Biochemist: The target is the protein component of ribonuclease P from Clostridia: MMRFTATLKMNYEFARVYHKGKYAANRYVVVHYLKKKTPGNRLGVSCSRKVKGSVRRNRRKRLLRESYRLLEPGLEQGYDIVLIARDWREDPGCAAVADDIARTMRRIGLMKDRTPRARDDGEGNRDGKQNPAGDNPVL

The starting design is a 68-residue minibinder: QDEIDRMFALSQRFLSRLEANGVDLARIESLEDVARYFRRYGGEDAAKASPSFLSFFYFFIQTDRFAQ

Backbone model:
Amino acid sequence: MMRFTATLKMNYEFARVYHKGKYAANRYVVVHYLKKKTPGNRLGVSCSRKVKGSVRRNRRKRLLRESYRLLEPGLEQGYDIVLIARDWREDPGCAAVADDIARTMRRIGLMKDRTPRARDDGEGNRDGKQNPAGDNPVL
Amino acid sequence: QDEIDRMFALSQRFLSRLEANGVDLARIESLEDVARYFRRYGGEDAAKASPSFLSFFYFFIQTDRFAQ
């Protein structure tokens, strides 16, 4: 259970994030995010339908929640977030999945501006052309 | 909420057309697949297939929450 984050529970909550939000895919996860008007974050987790069996799906979802919990103190607030575990063939390990989520979140600007400021912040926010972080991900 | 209800209704009509044409959901493996099938089998609804709807449809049916 996360300290500052409530849970998305209903299908319409996930649907809204997929419909109105943005997403970015990386090697092991897809991160969906939607800025909302109320404070705080809400988190939903899911995994590819290709992952068979409830034990394997629950392990992937637990891994996503644990990784989010480690990142939570550094995240921007005010978002509904859905994490989807992709159908990796071999378990990449907790460290690899957590790192994948962290890199993805930093790329899309979900980290607070206290992240290392080597190059991004301060200069205009990357803009523009932000690209597509998601290239039609296969789940 | 009314928009979300319309999206689910459109999804059900599209799923019915896919079933009627023998299309297995397992064949949908990407957003591009969704766009292709919607153009081919969407009928009168094909013009309603905005990119945001296609994204919702793909991610919702390809994850473990869809089995409602």

Where does it sit?

Structural biologist: Binder helix 1 lies against the target helix spanning N11 to K20. Helix 4 and the following loop reach from there across target strand residues Y23, H32, S46, C47 and I84 to loops around R49 and P137. All structures and outcomes here come from computer prediction, not measurement.

Biochemist: Each trial is compared with the best design so far, the template. The first is F59H, where the phenylalanine packs against target Y18, Y23, H32, P137 and L139. What happens?

Structural biologist: It is computed to be strongly unfavorable, with no reliable binding pose. A smaller, polar ring probably suits this largely hydrophobic pocket poorly.

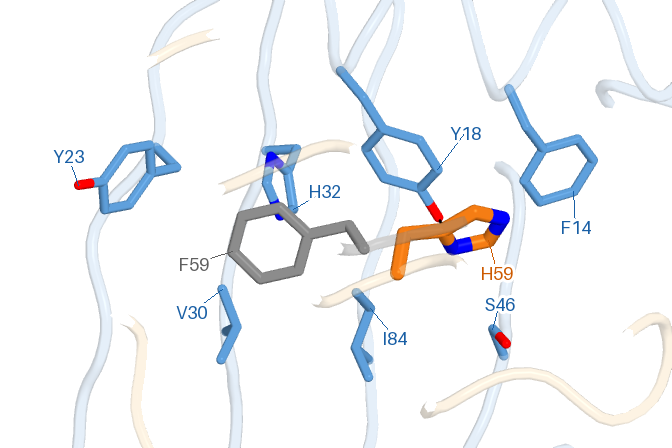
F59H near target Y18, Y23 and H32, with the old side chain gray, the new one orange and target residues blue. Only one of the repeated predictions is pictured each time, with dashes for its possible hydrogen bonds; the discussion ignores those that don't recur across predictions.

Biochemist: Next come L31P and R65P. L31 touches target N136, while R65 hydrogen-bonds to target N11 and the K9 backbone and rests on F14.

Structural biologist: The pair is computed to be very unfavorable, and the pose becomes uncertain. Proline could disrupt helix 2 or constrain the loop; this trial cannot separate the two.

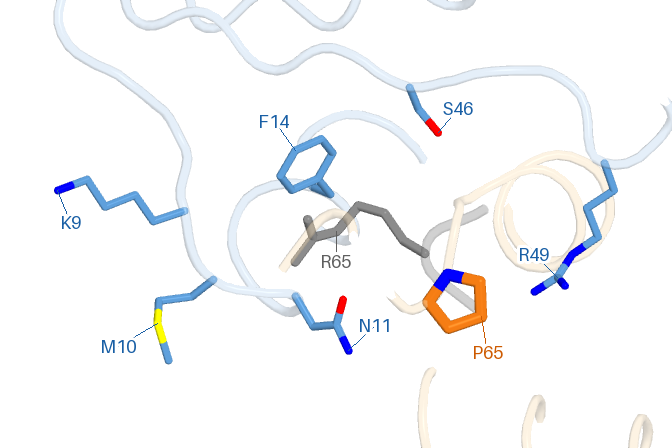
R65P with target K9, N11 and F14.

Biochemist: And Y58F with F59L? Y58 hydrogen-bonds to the backbone of target P137, beside F59's pocket.

Structural biologist: Together they are computed to be highly unfavorable, leaving no trustworthy pose. One removes a hydroxyl and the other an aromatic ring, and either could matter.

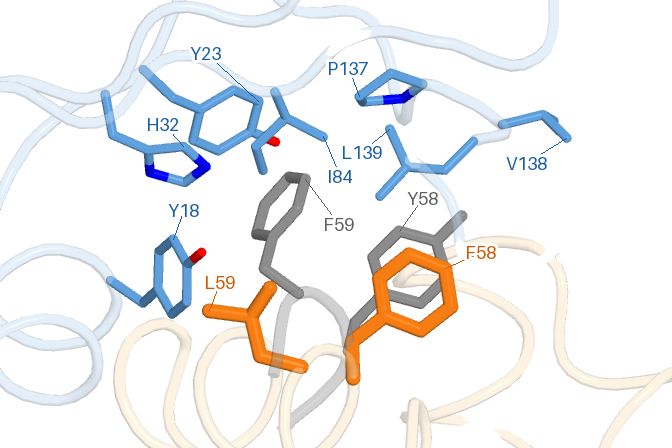
Y58F and F59L overlaid on the template's pose, with target Y18, Y23 and P137.

Biochemist: What about E3T and A26V? E3 lies against target H19 and forms a salt bridge with K20; A26 grazes target R49.

Structural biologist: The computed effect is strongly unfavorable, with no dependable placement. Threonine cannot form that salt bridge, though the valine may also contribute.

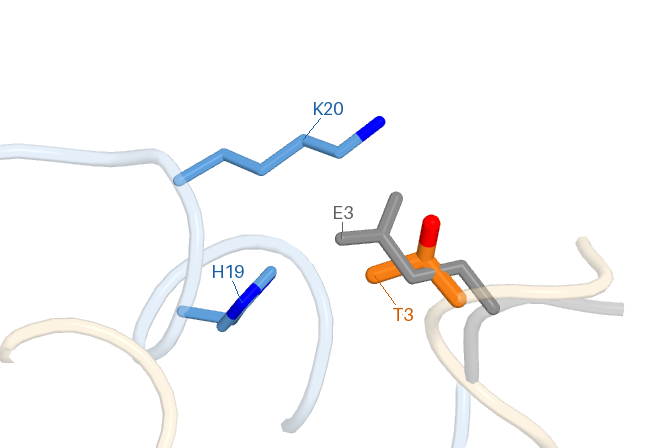
E3T overlaid on the template's pose, with target H19 and K20.

Biochemist: S55D changes a serine that hydrogen-bonds to the backbone of target Y18.

Structural biologist: That is computed to be very unfavorable. The aspartate only brushes target Y23 and Q130, although binder A67 gains contact with target R49. A carboxylate cannot donate a hydrogen bond as the hydroxyl can, which likely explains the loss.

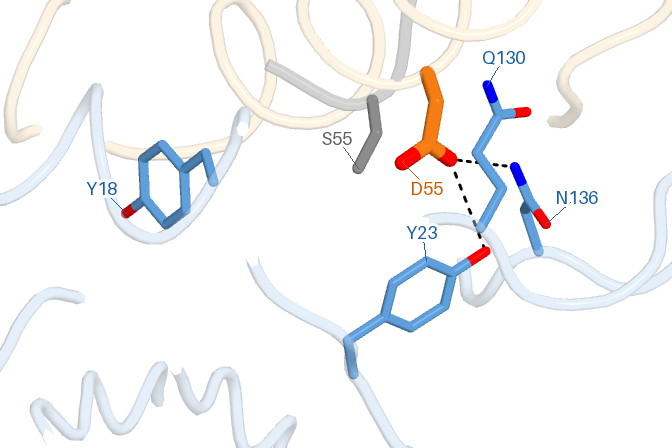
S55D with target Y18, Y23 and Q130.

Biochemist: What does E3K do to the glutamate's contacts with target H19 and K20?

Structural biologist: Reversing the charge is computed to be unfavorable. The lysine finds no lasting contact, presumably because target K20 repels it.

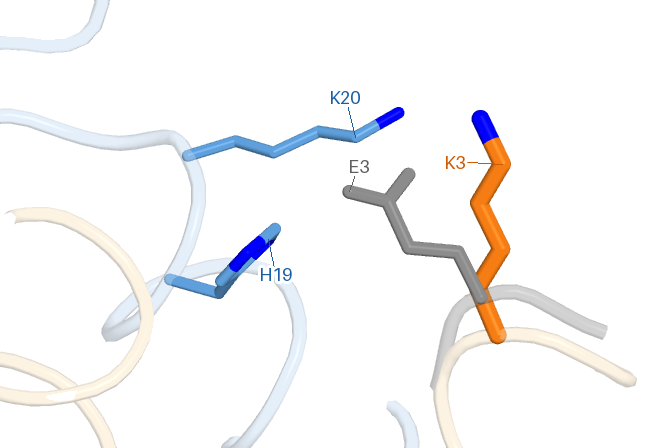
E3K with target H19 and K20.

Biochemist: M7L replaces a methionine resting on target H19.

Structural biologist: This one is computed to be favorable and becomes the template. Leucine keeps the H19 contact, perhaps at less cost in flexibility. Elsewhere, binder Q62 now packs against target R49, T63 shifts from target S46 to C47, and L31 leaves target N136.

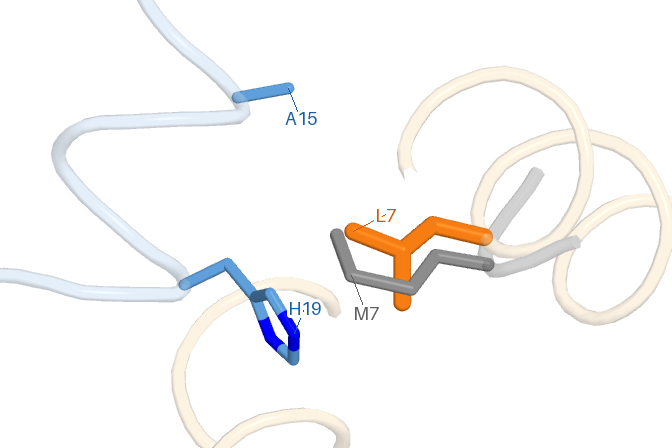
M7L with target A15 and H19.

Biochemist: And R65P alone, where arginine engages target K9, N11 and F14?

Structural biologist: It is computed to be unfavorable. Proline holds no consistent contact, and its neighbors rearrange: binder T63 and D64 stop packing on target C47, though D64 gains a salt bridge with target R57. Lost hydrogen bonds and a constrained backbone are plausible causes.

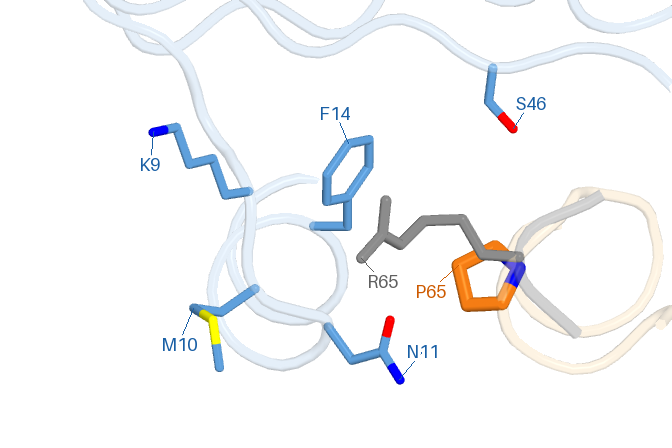
R65P with target K9, N11 and F14.

Biochemist: L7H comes with T63H. L7 sits on target H19, and T63 against target C47 and I84.

Structural biologist: The combination is computed to be strongly unfavorable, without a credible pose. Histidine might be too polar at 7, too bulky at 63, or both.

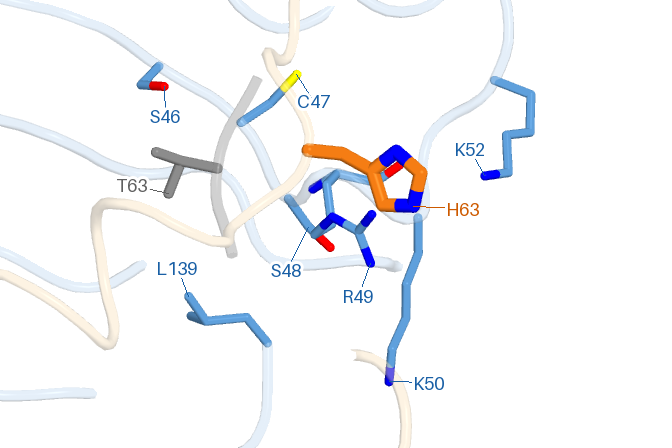
T63H overlaid on the template's pose, with target S46, C47 and R49.

Biochemist: Then Y58I? The tyrosine now packs on target L139 as well as bonding to the P137 backbone.

Structural biologist: It is computed to be highly unfavorable, and the binder has no settled position. Isoleucine probably lacks both the reach and the hydroxyl needed to hold the target's tail.

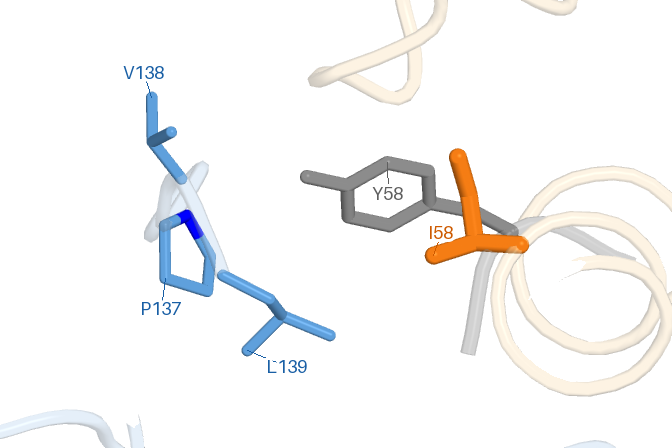
Y58I overlaid on the template's pose, with target P137, V138 and L139.

Biochemist: Q62K changes a glutamine that leans on target R49 and shares a backbone hydrogen bond with it.

Structural biologist: Lysine is computed to be favorable and is carried forward. The backbone bond stays, while the side chain packs on target L139 instead. Its charge might suit the carboxylate ending the target chain there, though no salt bridge is seen.

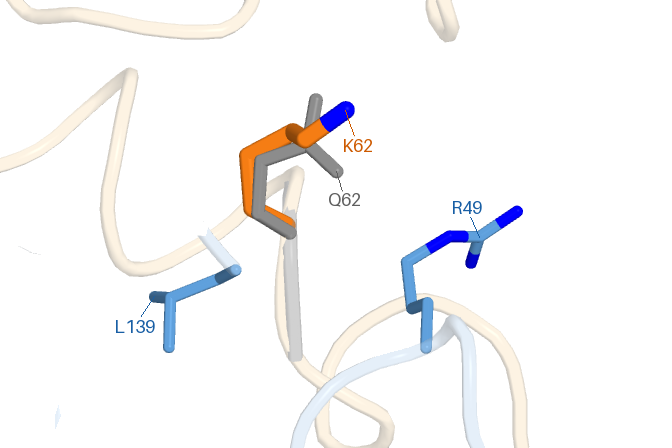
Q62K with target R49 and L139.

Biochemist: How does R65N fare, given the arginine's contacts with target K9, N11 and F14?

Structural biologist: It is computed to be roughly neutral, so the template keeps arginine. Asparagine retains F14 and hydrogen-bonds to target Y18 and S46 instead, apparently an even trade.

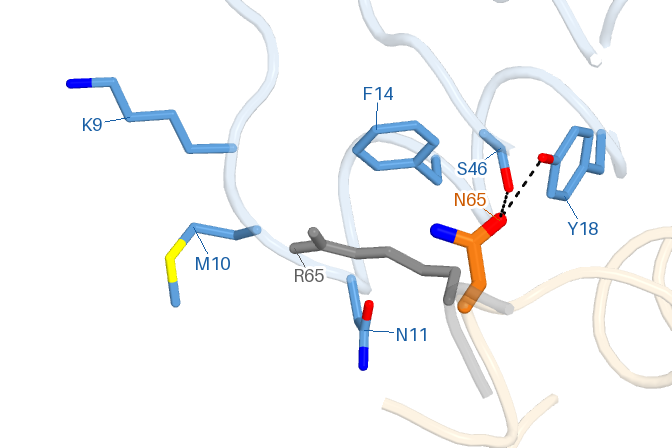
R65N with target N11, F14, Y18 and S46.

Biochemist: Now D64T with F66L. D64 hydrogen-bonds to target S46 and the C47 backbone and forms salt bridges with R57 and K61. F66 skims target R49.

Structural biologist: Their computed effect is very unfavorable, and no reliable pose emerges. Losing the charge beside two basic residues is the likelier cause, but neither substitution is isolated.

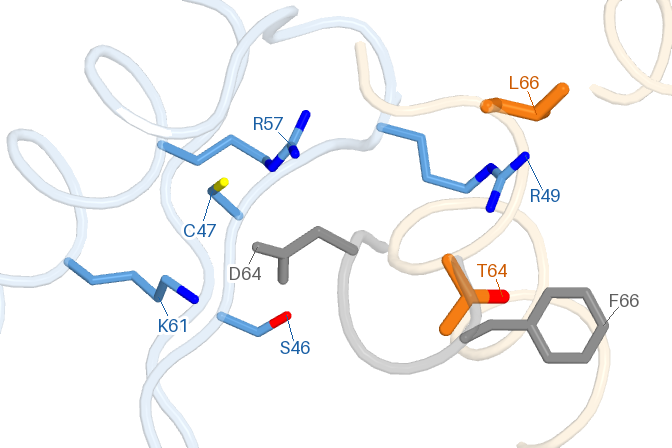
D64T and F66L overlaid on the template's pose, with target S46, R49, R57 and K61.

Biochemist: R65N returns, again replacing the arginine at target K9, N11 and F14, now with A67S. A67 has only a glancing contact with target R49.

Structural biologist: The pair is computed to be favorable, and both enter the template. N65 again contacts target F14, Y18 and S46, while S67 still just grazes R49. Since R65N alone is neutral, serine seems to help, independently or with the asparagine, but the contacts do not show how.

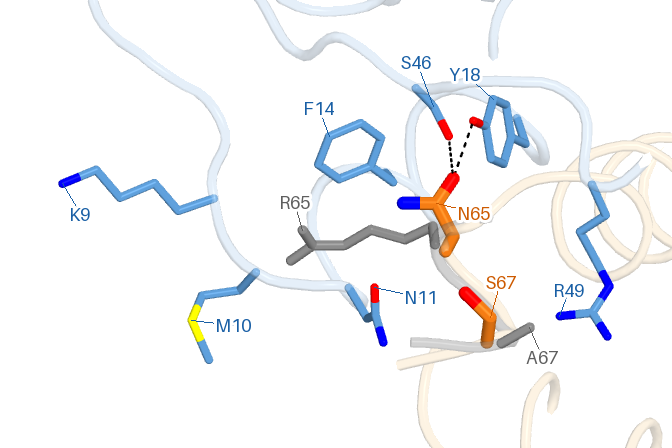
R65N and A67S with target F14, Y18, S46 and R49.

Biochemist: What of I4N and T63V? I4 packs against target Y12, A15 and R16, and T63 against target C47 and I84.

Structural biologist: They are computed to be strongly unfavorable, leaving the pose undetermined. One makes a greasy contact polar and the other removes a hydroxyl; their shares are unknown.

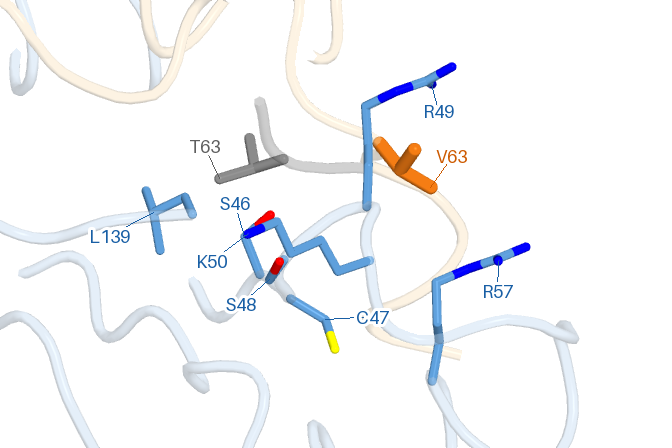
T63V overlaid on the template's pose, with target S46, C47 and R49.

Biochemist: K62M replaces the lysine that bonds to the backbone of target R49 and rests on L139.

Structural biologist: Methionine is computed to be unfavorable. It keeps both contacts and adds target K50. Despite some new packing nearby, binder S55 loses its bond to target Y18, and F60 leaves target N11 and Y18. So touching L139 seems insufficient, and lysine's charge may matter.

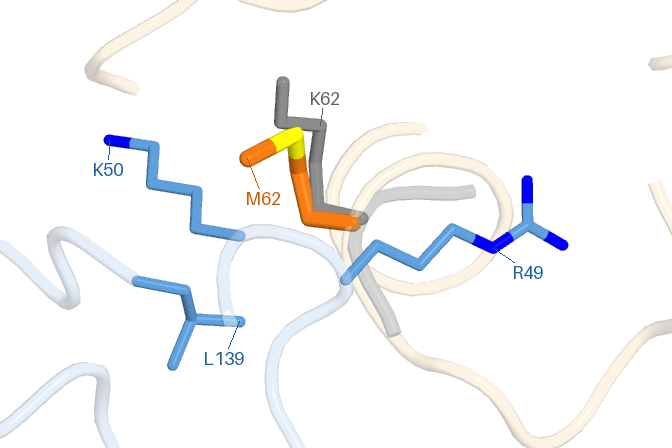
K62M with target R49, K50 and L139.

Biochemist: And I4F alone, at the contact with target Y12, A15 and R16?

Structural biologist: The substitution is computed to be highly unfavorable, with no convincing pose. The ring may be too large to fit between the helices.

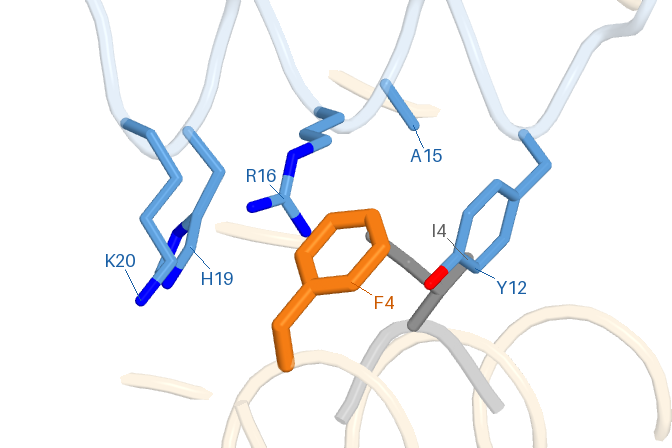
I4F with target Y12, A15 and R16.

Biochemist: F8L changes a ring lying on target N11 and A15.

Structural biologist: That is computed to be unfavorable. Leucine makes no persistent contact, probably lacking the reach. Binder E3 also stops packing on target H19, and a new salt bridge from binder E29 to target K50 apparently fails to compensate.

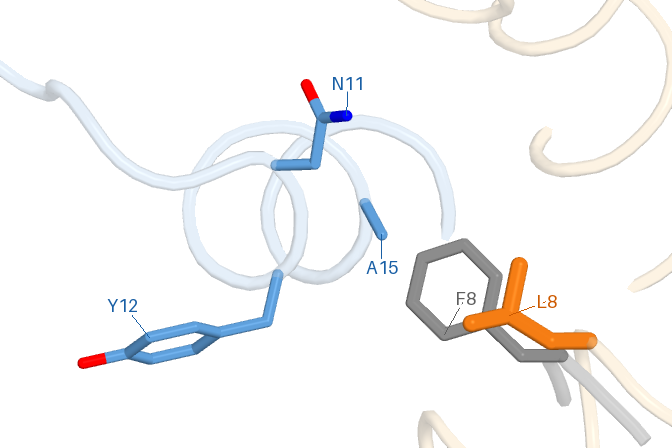
F8L with target N11, Y12 and A15.

Biochemist: Which design is best overall?

Structural biologist: The one carrying M7L, Q62K, R65N and A67S. It is computed to be far more favorable than the start, with a confidently predicted interface: QDEIDRLFALSQRFLSRLEANGVDLARIESLEDVARYFRRYGGEDAAKASPSFLSFFYFFIKTDNFSQ

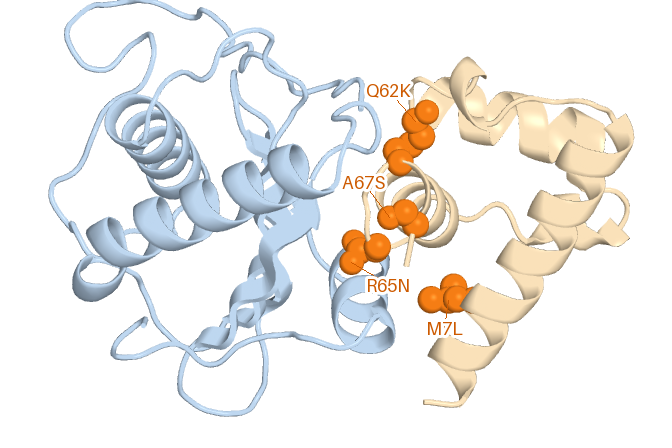
The final complex, with the target pale blue, the binder pale orange and side chains that differ from the start as orange spheres.

Biochemist: So what does this target want from a binder?

Structural biologist: Along helix 1, the predictions favor an acid at 3 for target K20, with isoleucine at 4, leucine at 7 and phenylalanine at 8 against the target helix. On helix 4, they favor serine at 55 and tyrosine at 58 to bond to the target backbone, phenylalanine at 59 for the pocket around target Y18 and Y23, and lysine at 62 near target L139. Binder S52, F56 and F60 also line the interface but are not varied.

In the loop, T63 against target C47 and I84 and D64 by target K61 look worth keeping, although both change only in paired trials. Position 65 accepts arginine or asparagine, both hydrogen-bonding side chains, and the best prediction pairs asparagine with S67. The predictions argue against a positive charge at 3, a large ring at 4, an acid at 55, methionine at 62, proline at 65, and smaller replacements for the aromatics at 8, 58 and 59.